# Fitting an antibody to a Bacillus helix-turn-helix protein

A helical surface that mixes aromatic rings with charged side chains poses an awkward chemical problem. Covering the rings releases water, which is favorable, but burying a neighboring charge is costly unless it finds a partner. Here that surface belongs to a helix-turn-helix protein from an unclassified Bacillus, and the sequence may represent just one domain.

Target: MGGDAVKLTLNVEKVKEYMKFKGWDERALAEEMGVSYEQVYRVFRGLRNPGNEFIAKILKTCAGADFEQLFIFDEVLPKGNDDSNINF

Starting antibody Fv: VH: QVQLQESGPGLVKPSETLSLTCTVSGYSLSNDGVWGWIRQPPGKGLEWIGSILSELGTSYNPSLKTRVTISVDTSKNQFSLKLSSVTAADTAVYYCARLQHVENPERGTSSWPLDIWGQGTMVTVSS VL: QSALTQPPSASGSPGQSVTISCTGTSSDVGNNNYVSWYQQHPGKAPKLMIYEVSKRPSGVPDRFSGSKSGNTASLTVSGLQAEDEADYYCSSSGGSAKFVFGGGTKLTVL

Predicted structure:
């Protein structure tokens, strides 16, 4: 529908770039965040949308990173969708 | 060839902010890259201050984190160090450096040796 | 938190071999290949001699070599020459994004 809200999604490629800078693999990121490796695995492969808790933890864990770089800010006109596509 | 040159005041008063700039030649800072600051107090060892991944993010030595800011100015091809609230303990030679990306594909991780260094600039904190 | 421990000094005669140790934790040394070695002559900037435990940058002579066993990385300088007299620092990025240096080793050529 035209005029739908702007969507915000995790920029997995930028998060991975920041992880390389920090010397983290996915298991180390999960440990630093205090979440399961399975959760990171699924979010990074697009098998699960990140929830509010995951987003809060990734922002805290990656506090040295620029917030705008870690998310894709898209204006999308999806058929029948609402703003719940973005999980903060 | 990539070259790094530190610049800034050689004398800083206690409680003020130490401010240094590293000018990069032979490489554009608008590209990806990791850049760092290291210091060495007279007669002592090397201490990593922090690093910056272009415009994506920073990583700081925990012992200095509350006082340190590293930033990039791509229009001047420079990156900078600010260290607030200095004391005599901050007297040191300050180096800027490039961190070379080295991937470990078996672990999916990266390491960042310091492959290019500036010549260093002495900063004395004194009244 | 983790510190890399180096002996404060080492020495050898010209033509001999000297090994400098760098001991850390499993996360800093034992379980990763993130150890580098730097040479610093008095009044000069450090120079990268070894990275990823055992690799040499272009222009570094092959008489400088690196290895690792357990939680100890080692720099070996063979065929000692007078110009090898310098301070040597190991470093590690660690497994949790810490960048640390060892305390340094003063190498004297007798």
């Amino acid at each position: 529908m035209g005029g739908d809200a702007v969507k915000l999604t995790l920029n997995v490629e930028k998060v991975k770039e920041y992880m390389k800078f920090k010397g983290w693999d996915e298991r180390a990121l999960a440990e630093e965040m205090g979440v399961s490796y399975e959760q990171v695995y699924r979010v990074f492969r697009g098998l699960r949308n990140p929830g509010n808790e995951f987003i809060a933890k990734i922002l805290k864990t990656c506090a040295g990173a620029d917030f705008e770089q870690l998310f894709i800010f898209d204006e999308v006109l999806p058929k029948g969708n609402d703003d719940s596509n973005i999980n903060f | 060839q990539v070259q790094l040159q530190e610049s800034g005041p050689g004398l800083v008063k206690p409680s003020e902010t130490l401010s240094l700039t590293c000018t990069v030649s032979g490489y554009s800072l608008s590209n990806d890259g990791v850049w760092g600051w290291i210091r060495q107090p007279p007669g002592k060892g090397l201490e990593w201050i922090g690093s910056i991944l272009s415009e994506l993010g920073t990583s700081y030595n925990p012992s200095l984190k509350t006082r340190v800011t590293i930033s990039v100015d791509t229009s001047k091809n420079q990156f900078s160090l600010k260290l607030s609230s200095v004391t005599a303990a901050d007297t040191a030679v300050y180096y800027c450096a490039r961190l070379q990306h080295v991937e470990n594909p078996e672990r999916g991780t990266s390491s960042w040796p310091l492959d290019i260094w500036g010549q260093g600039t002495m900063v004395t904190v004194s009244s | 938190q983790s510190a890399l421990t180096q002996p404060p000094s080492a020495s050898g005669s010209p033509g001999q071999s000297v090994t400098i140790s760098c001991t850390g934790t499993s996360s800093d040394v034992g379980n990763n290949n993130y150890v580098s070695w730097y040479q610093q002559h008095p009044g000069k900037a450090p120079k990268l001699m070894i990275y990823e435990v055992s690799k040499r940058p272009s222009g570094v002579p092959d008489r400088f070599s690196g290895s690792k066993s357990g939680n100890t990385a080692s720099l070996t300088v063979s065929g000692l020459q007078a110009e090898d007299e310098a301070d040597y620092y190991c470093s590690s990025s660690g497994g949790s994004a810490k960048f640390v240096f060892g305390g340094g080793t003063k190498l004297t050529v007798l």

HC and LC mark the antibody's heavy and light chains, each numbered sequentially. All structures and binding changes here come from computation, with nothing measured at the bench. Each design is built on the current lead, the best sequence so far, and compared with it. The starting antibody, which the prediction cannot place reliably on the target, is the first lead.

## 1. HC R107K and HC S110K

Both substitutions put lysine into CDR-H3, where neither old residue has known contacts. Predicted affinity falls. The antibody still has no dependable placement, so there is no structural explanation.

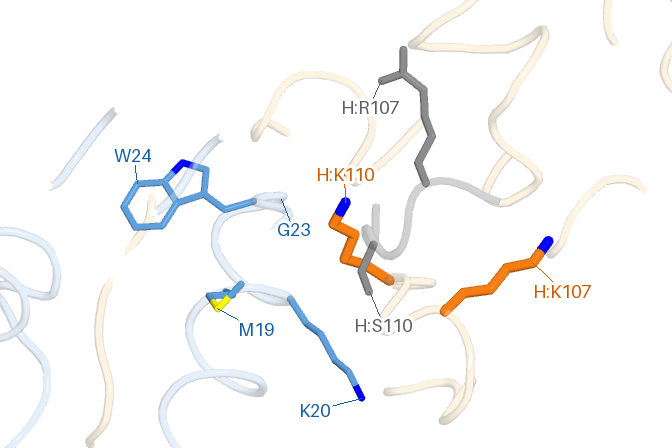
HC R107K and S110K with target M19, K20, G23 and W24; in close-ups, old side chains are gray, new ones orange and target residues blue. Here and below, any dashes link polar atoms that lie close in one sampled model; the text counts only contacts that most of the models share.

## 2. HC S110E

The same CDR-H3 serine, its partners unknown, becomes a negatively charged glutamate. This design is inferior by the score, and its position remains uncertain. Neither charge has helped here, although the lysine was not tested alone.

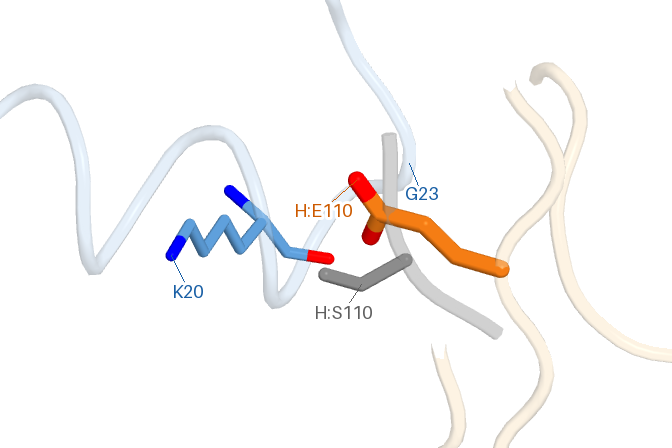
HC S110E with target K20 and G23.

## 3. HC S51L

A small CDR-H2 serine with no assigned contacts gives way to a larger, nonpolar leucine. Computed binding goes down. No reliable complex emerges to show why.

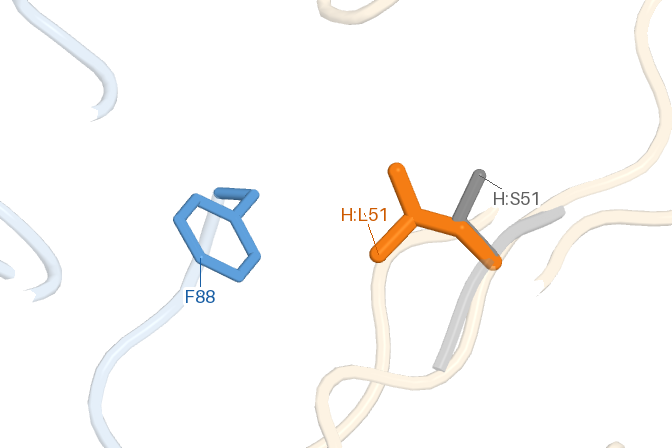
HC S51L with target F88, the old binder overlaid on the new pose.

## 4. HC L56R and LC G95Y

Arginine replaces a CDR-H2 leucine, and tyrosine replaces a CDR-L3 glycine; neither original has an established partner. The modelled interaction gets weaker. With the placement still unresolved, the added charge and the added ring cannot be judged separately.

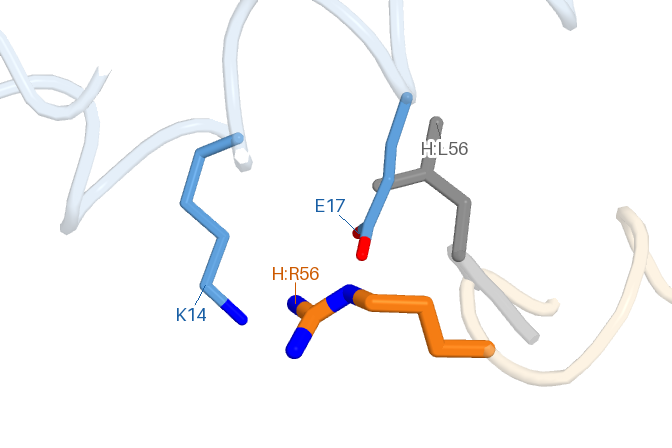
HC L56R with target K14 and E17, the old binder overlaid on the new pose.

## 5. HC L53R and HC T109S

Another CDR-H2 leucine becomes arginine, while a CDR-H3 threonine loses a methyl group. What either touched is unknown. The modelled interface deteriorates, and again there are no trustworthy contacts to interpret.

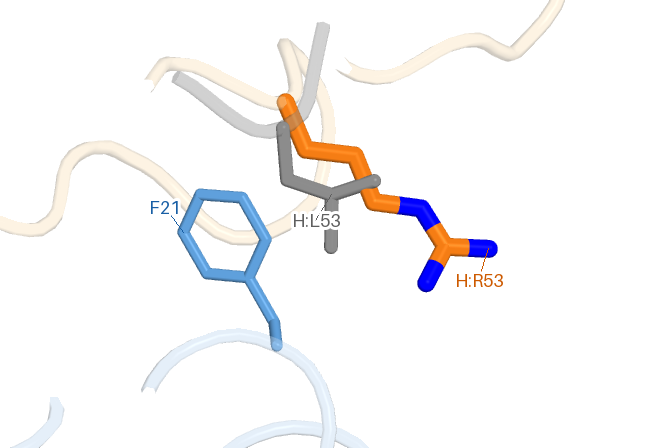
HC L53R with target F21, the old binder overlaid on the new pose.

## 6. HC L53E and HC R107K

HC L53 now takes a negative charge, alongside the earlier arginine-to-lysine substitution; both originals still lack defined contacts. Predicted affinity drops, and the complex stays ill-defined. Losing with either charge hints that HC 53 prefers a nonpolar residue, but both tests include a second substitution.

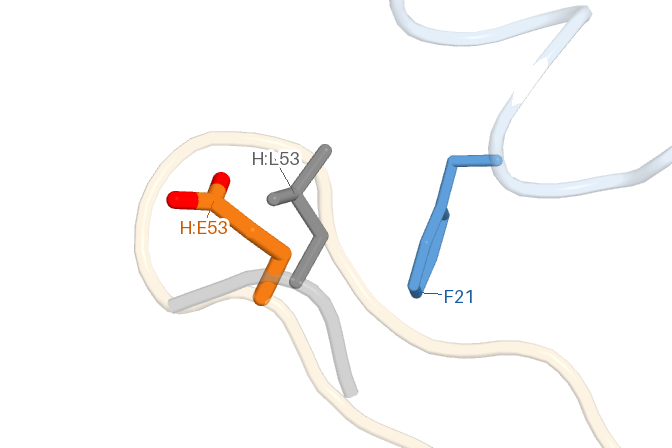
HC L53E with target F21, the old binder overlaid on the new pose.

## 7. HC L56V and HC S59N

In CDR-H2, leucine shortens to valine and serine becomes asparagine, with no known contacts at stake. Computed binding is essentially unchanged, so the starting antibody remains the current lead.

A defined complex does appear, however. HC V56 rests against target Y18 and forms a backbone-to-backbone hydrogen bond with target A65. HC N59 lies against target F21 and K22, hydrogen-bonding to K22 and to the backbone of F21. Plausible contacts alone do not guarantee a better prediction.

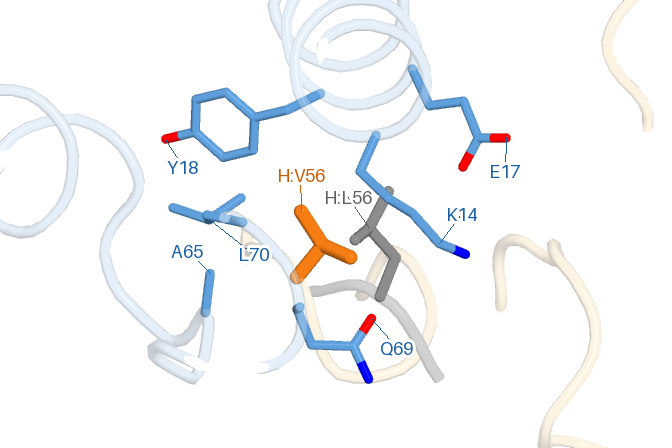
HC L56V with target K14, E17, Y18, A65, Q69 and L70.

## 8. LC S96I

Isoleucine, branched and nonpolar, replaces a CDR-L3 serine whose partners are undefined in the current lead. The result is inferior by the score. Its placement is too uncertain to suggest a cause.

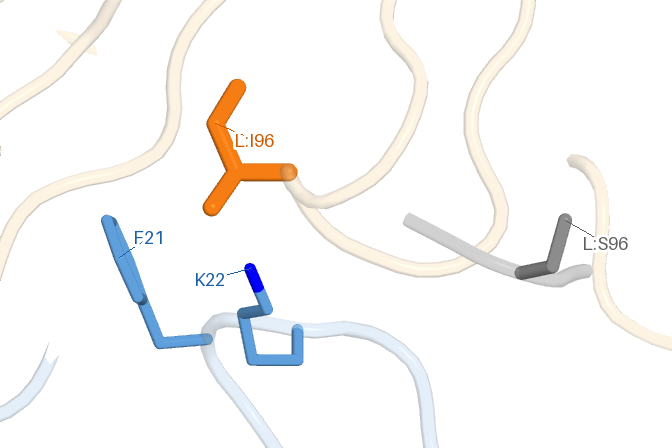
LC S96I with target F21 and K22, the old binder overlaid on the new pose.

## 9. HC L56M

HC L56, which has no settled contacts, becomes methionine. The modelled interaction gets stronger, and this design becomes the current lead.

HC M56 nestles against target K14, Y18 and A65, and its backbone hydrogen-bonds to that of A65. This substitution stands alone, so it earns the credit. A flexible, unbranched, uncharged chain probably fits between the tyrosine ring and the hydrocarbon stem of the lysine better than branched leucine or shorter valine. Arginine is also long, but would bring a positive charge toward target K14.

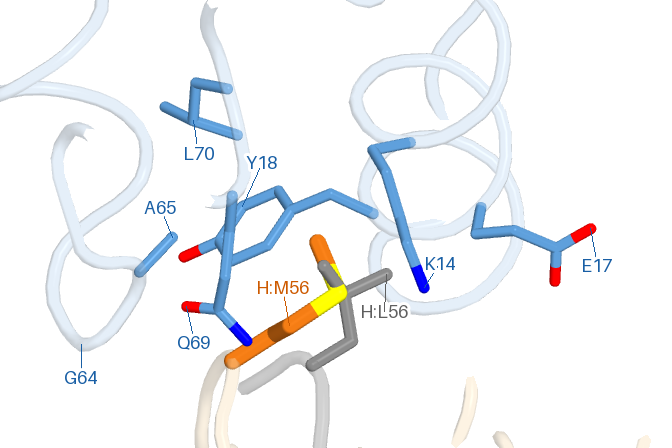
HC L56M with target K14, E17, Y18, G64, A65, Q69 and L70.

## 10. HC S51G and HC H101P

In the current lead, HC S51 touches target F21, and HC H101 in CDR-H3 leans on target K20. They become glycine and proline. Predicted affinity falls sharply.

The antibody loses its defined placement. Glycine removes a side chain and loosens the backbone, whereas proline restricts it, so either could disturb a contacting loop.

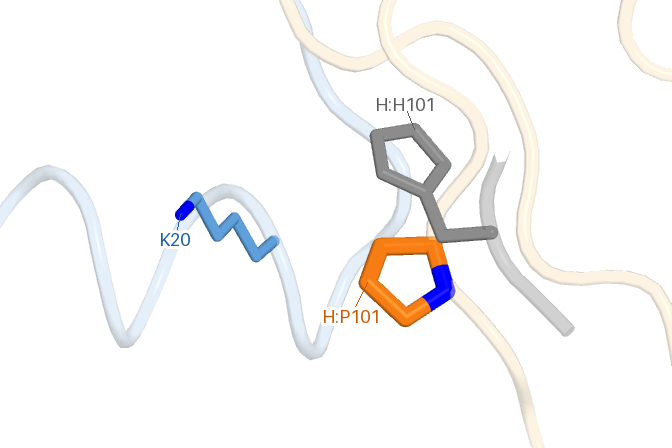
HC H101P with target K20.

## 11. HC L53Y and HC T58E

HC L53 contacts both target rings, Y18 and F21, while the backbone of HC T58 hydrogen-bonds to target K22. Tyrosine and glutamate take their places. Computed binding goes down.

No new contacts can be assigned with confidence. Tyrosine may be too bulky for the leucine's space, and any attraction between glutamate and target K22 is evidently not enough to give a net gain.

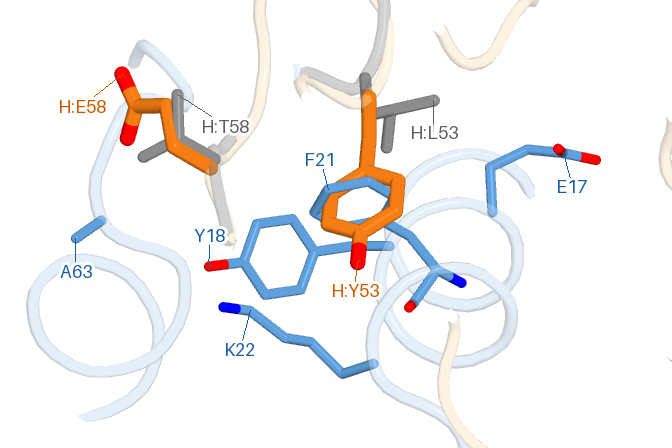
HC L53Y and T58E with target E17, Y18, F21, K22 and A63, the variant overlaid on the earlier pose.

## 12. HC D32M and HC L53I

HC D32 in CDR-H1 forms a salt bridge with target K14 but sits near the like charge of target E17. It becomes methionine, while HC L53, against target Y18 and F21, becomes isoleucine. The modelled interface deteriorates severely.

The complex is no longer well defined. Methionine cannot form the salt bridge, and isoleucine branches closer to the backbone, which may spoil the fit against the rings. Either or both could be responsible.

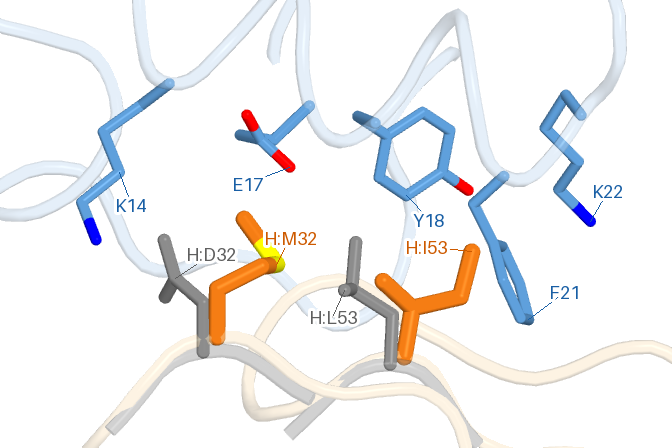
HC D32M and L53I with target K14, E17, Y18, F21 and K22, the variant overlaid on the earlier pose.

## 13. HC T58F and LC A97L

Phenylalanine replaces HC T58, whose backbone bonds to target K22. Leucine replaces LC A97 in CDR-L3, which touches target F21 and shares a backbone hydrogen bond with it. The modelled interaction gets much weaker.

The placement becomes unreliable. Backbone hydrogen bonds need a close approach, which larger side chains may obstruct, though neither substitution is isolated.

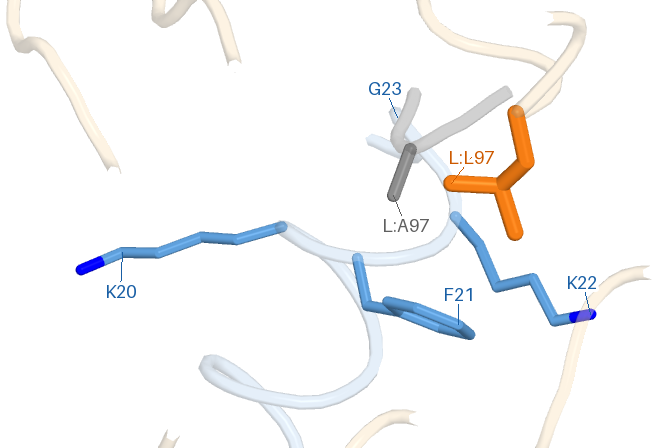
LC A97L with target K20, F21, K22 and G23, the variant overlaid on the earlier pose.

## 14. HC E55N and HC H101Y

HC E55 in CDR-H2 only grazes target G64 and Q69, and HC H101 rests on target K20. They become asparagine and tyrosine. Predicted affinity rises, and both substitutions pass into the current lead.

HC N55 hydrogen-bonds to target Q69, and HC Y101 keeps the contact with target K20. A neutral amide pairs readily with glutamine, and a broader ring may cover more of the lysine's stem. How the gain divides between them is unknown.

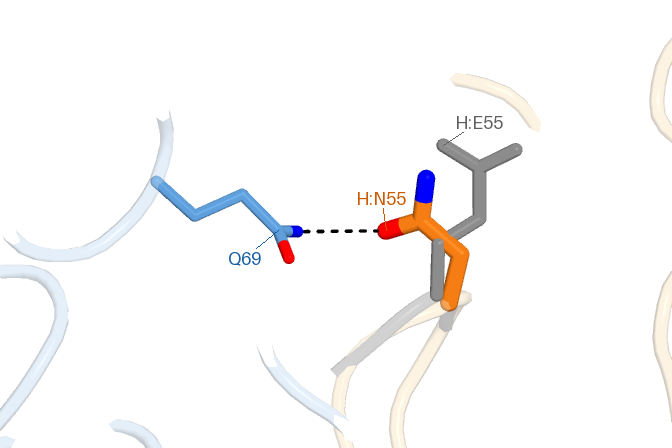
HC E55N with target Q69.

## 15. HC N55D and HC M56V

Aspartate replaces HC N55, the partner of target Q69. Valine replaces HC M56, which contacts target K14, Y18 and A65. This design is far inferior by the score.

HC D55 merely brushes target D66 and Q69. HC V56 still touches target Y18, but its backbone now bonds to target D66 instead of A65, and HC T58 gains a backbone bond to target G64. Gone are the HC D32 salt bridge, the HC L53 contact with target Y18, and the LC A97 backbone bond to target F21.

The loop appears to have slipped along the target. Valine accompanied the A65 bond in design 7, so its shorter reach may not be the whole cause; repulsion between HC D55 and target D66 could contribute.

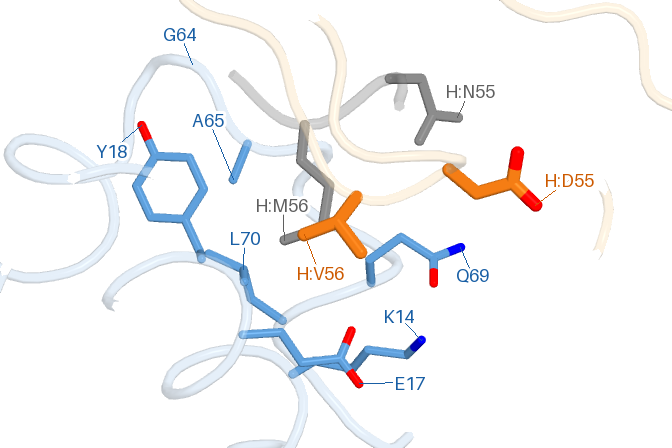
HC N55D and M56V with target K14, E17, Y18, G64, A65, Q69 and L70.

## 16. HC D32Y and HC S59M

HC D32 bridges to target K14 while pressing against the like-charged target E17, and HC S59 touches target F21. They become tyrosine and methionine. The modelled interface improves, and both substitutions are kept.

HC Y32 lies against target E17, and HC M59 reaches both target F21 and K22. Relief of charge repulsion and broader nonpolar contact may each help. The salt bridge is therefore dispensable in this combination, which suggests that its loss alone may not explain design 12.

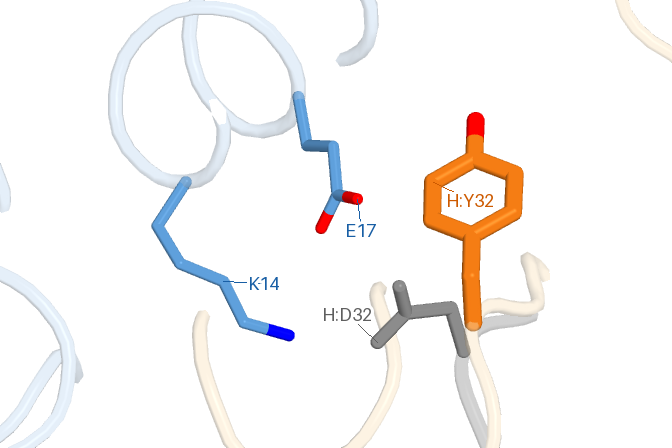
HC D32Y with target K14 and E17.

## What this target wants from a binder

Design 16 is the best overall, carrying HC D32Y, E55N, L56M, S59M and H101Y. It is far superior to the start by the score, although its predicted interface is only moderately certain.

Final antibody: VH: QVQLQESGPGLVKPSETLSLTCTVSGYSLSNYGVWGWIRQPPGKGLEWIGSILSNMGTMYNPSLKTRVTISVDTSKNQFSLKLSSVTAADTAVYYCARLQYVENPERGTSSWPLDIWGQGTMVTVSS VL: QSALTQPPSASGSPGQSVTISCTGTSSDVGNNNYVSWYQQHPGKAPKLMIYEVSKRPSGVPDRFSGSKSGNTASLTVSGLQAEDEADYYCSSSGGSAKFVFGGGTKLTVL

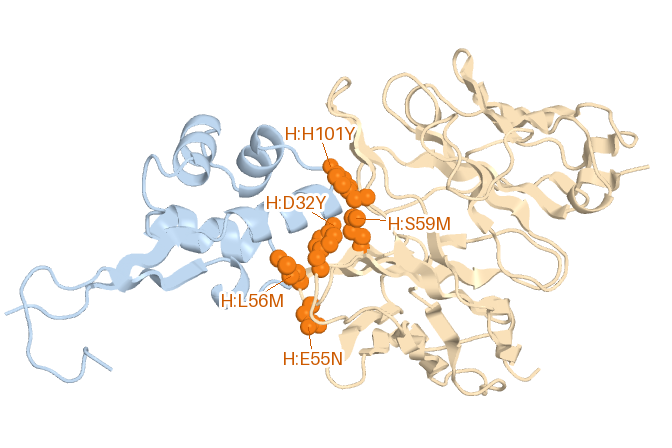
The final complex, with the target pale blue, the binder pale orange and side chains that differ from the start as orange spheres.

The predictions favor a largely uncharged surface built around target F21 and Y18. HC V34, S51, L53, M59 and W112 surround F21 together with LC A97, while HC L53 and M56 cover Y18. Flexible methionine at HC 56 has the clearest support, and every design that replaces leucine at HC 53 fares worse, though always with a second substitution.

Around this core, the favored design meets charged residues with neutral ones: HC Y32 on target E17, HC Y101 and W112 on target K20, and HC M59 and LC S96 on target K22. Hydrogen bonds to the target backbone run from HC M56 to A65, HC W112 to K20, and LC A97 to F21. Asparagine is retained at HC 55, but its bond to target Q69 is not evident in the final complex.

The predictions favor keeping serine at HC 51 and LC 96, where larger nonpolar residues lose on their own, and avoiding glutamate at HC 110. More tentatively, from paired substitutions, they argue against charge at HC 53, 55 and 56, extra bulk at HC 58 and LC 97, and glycine at HC 51 or proline at HC 101.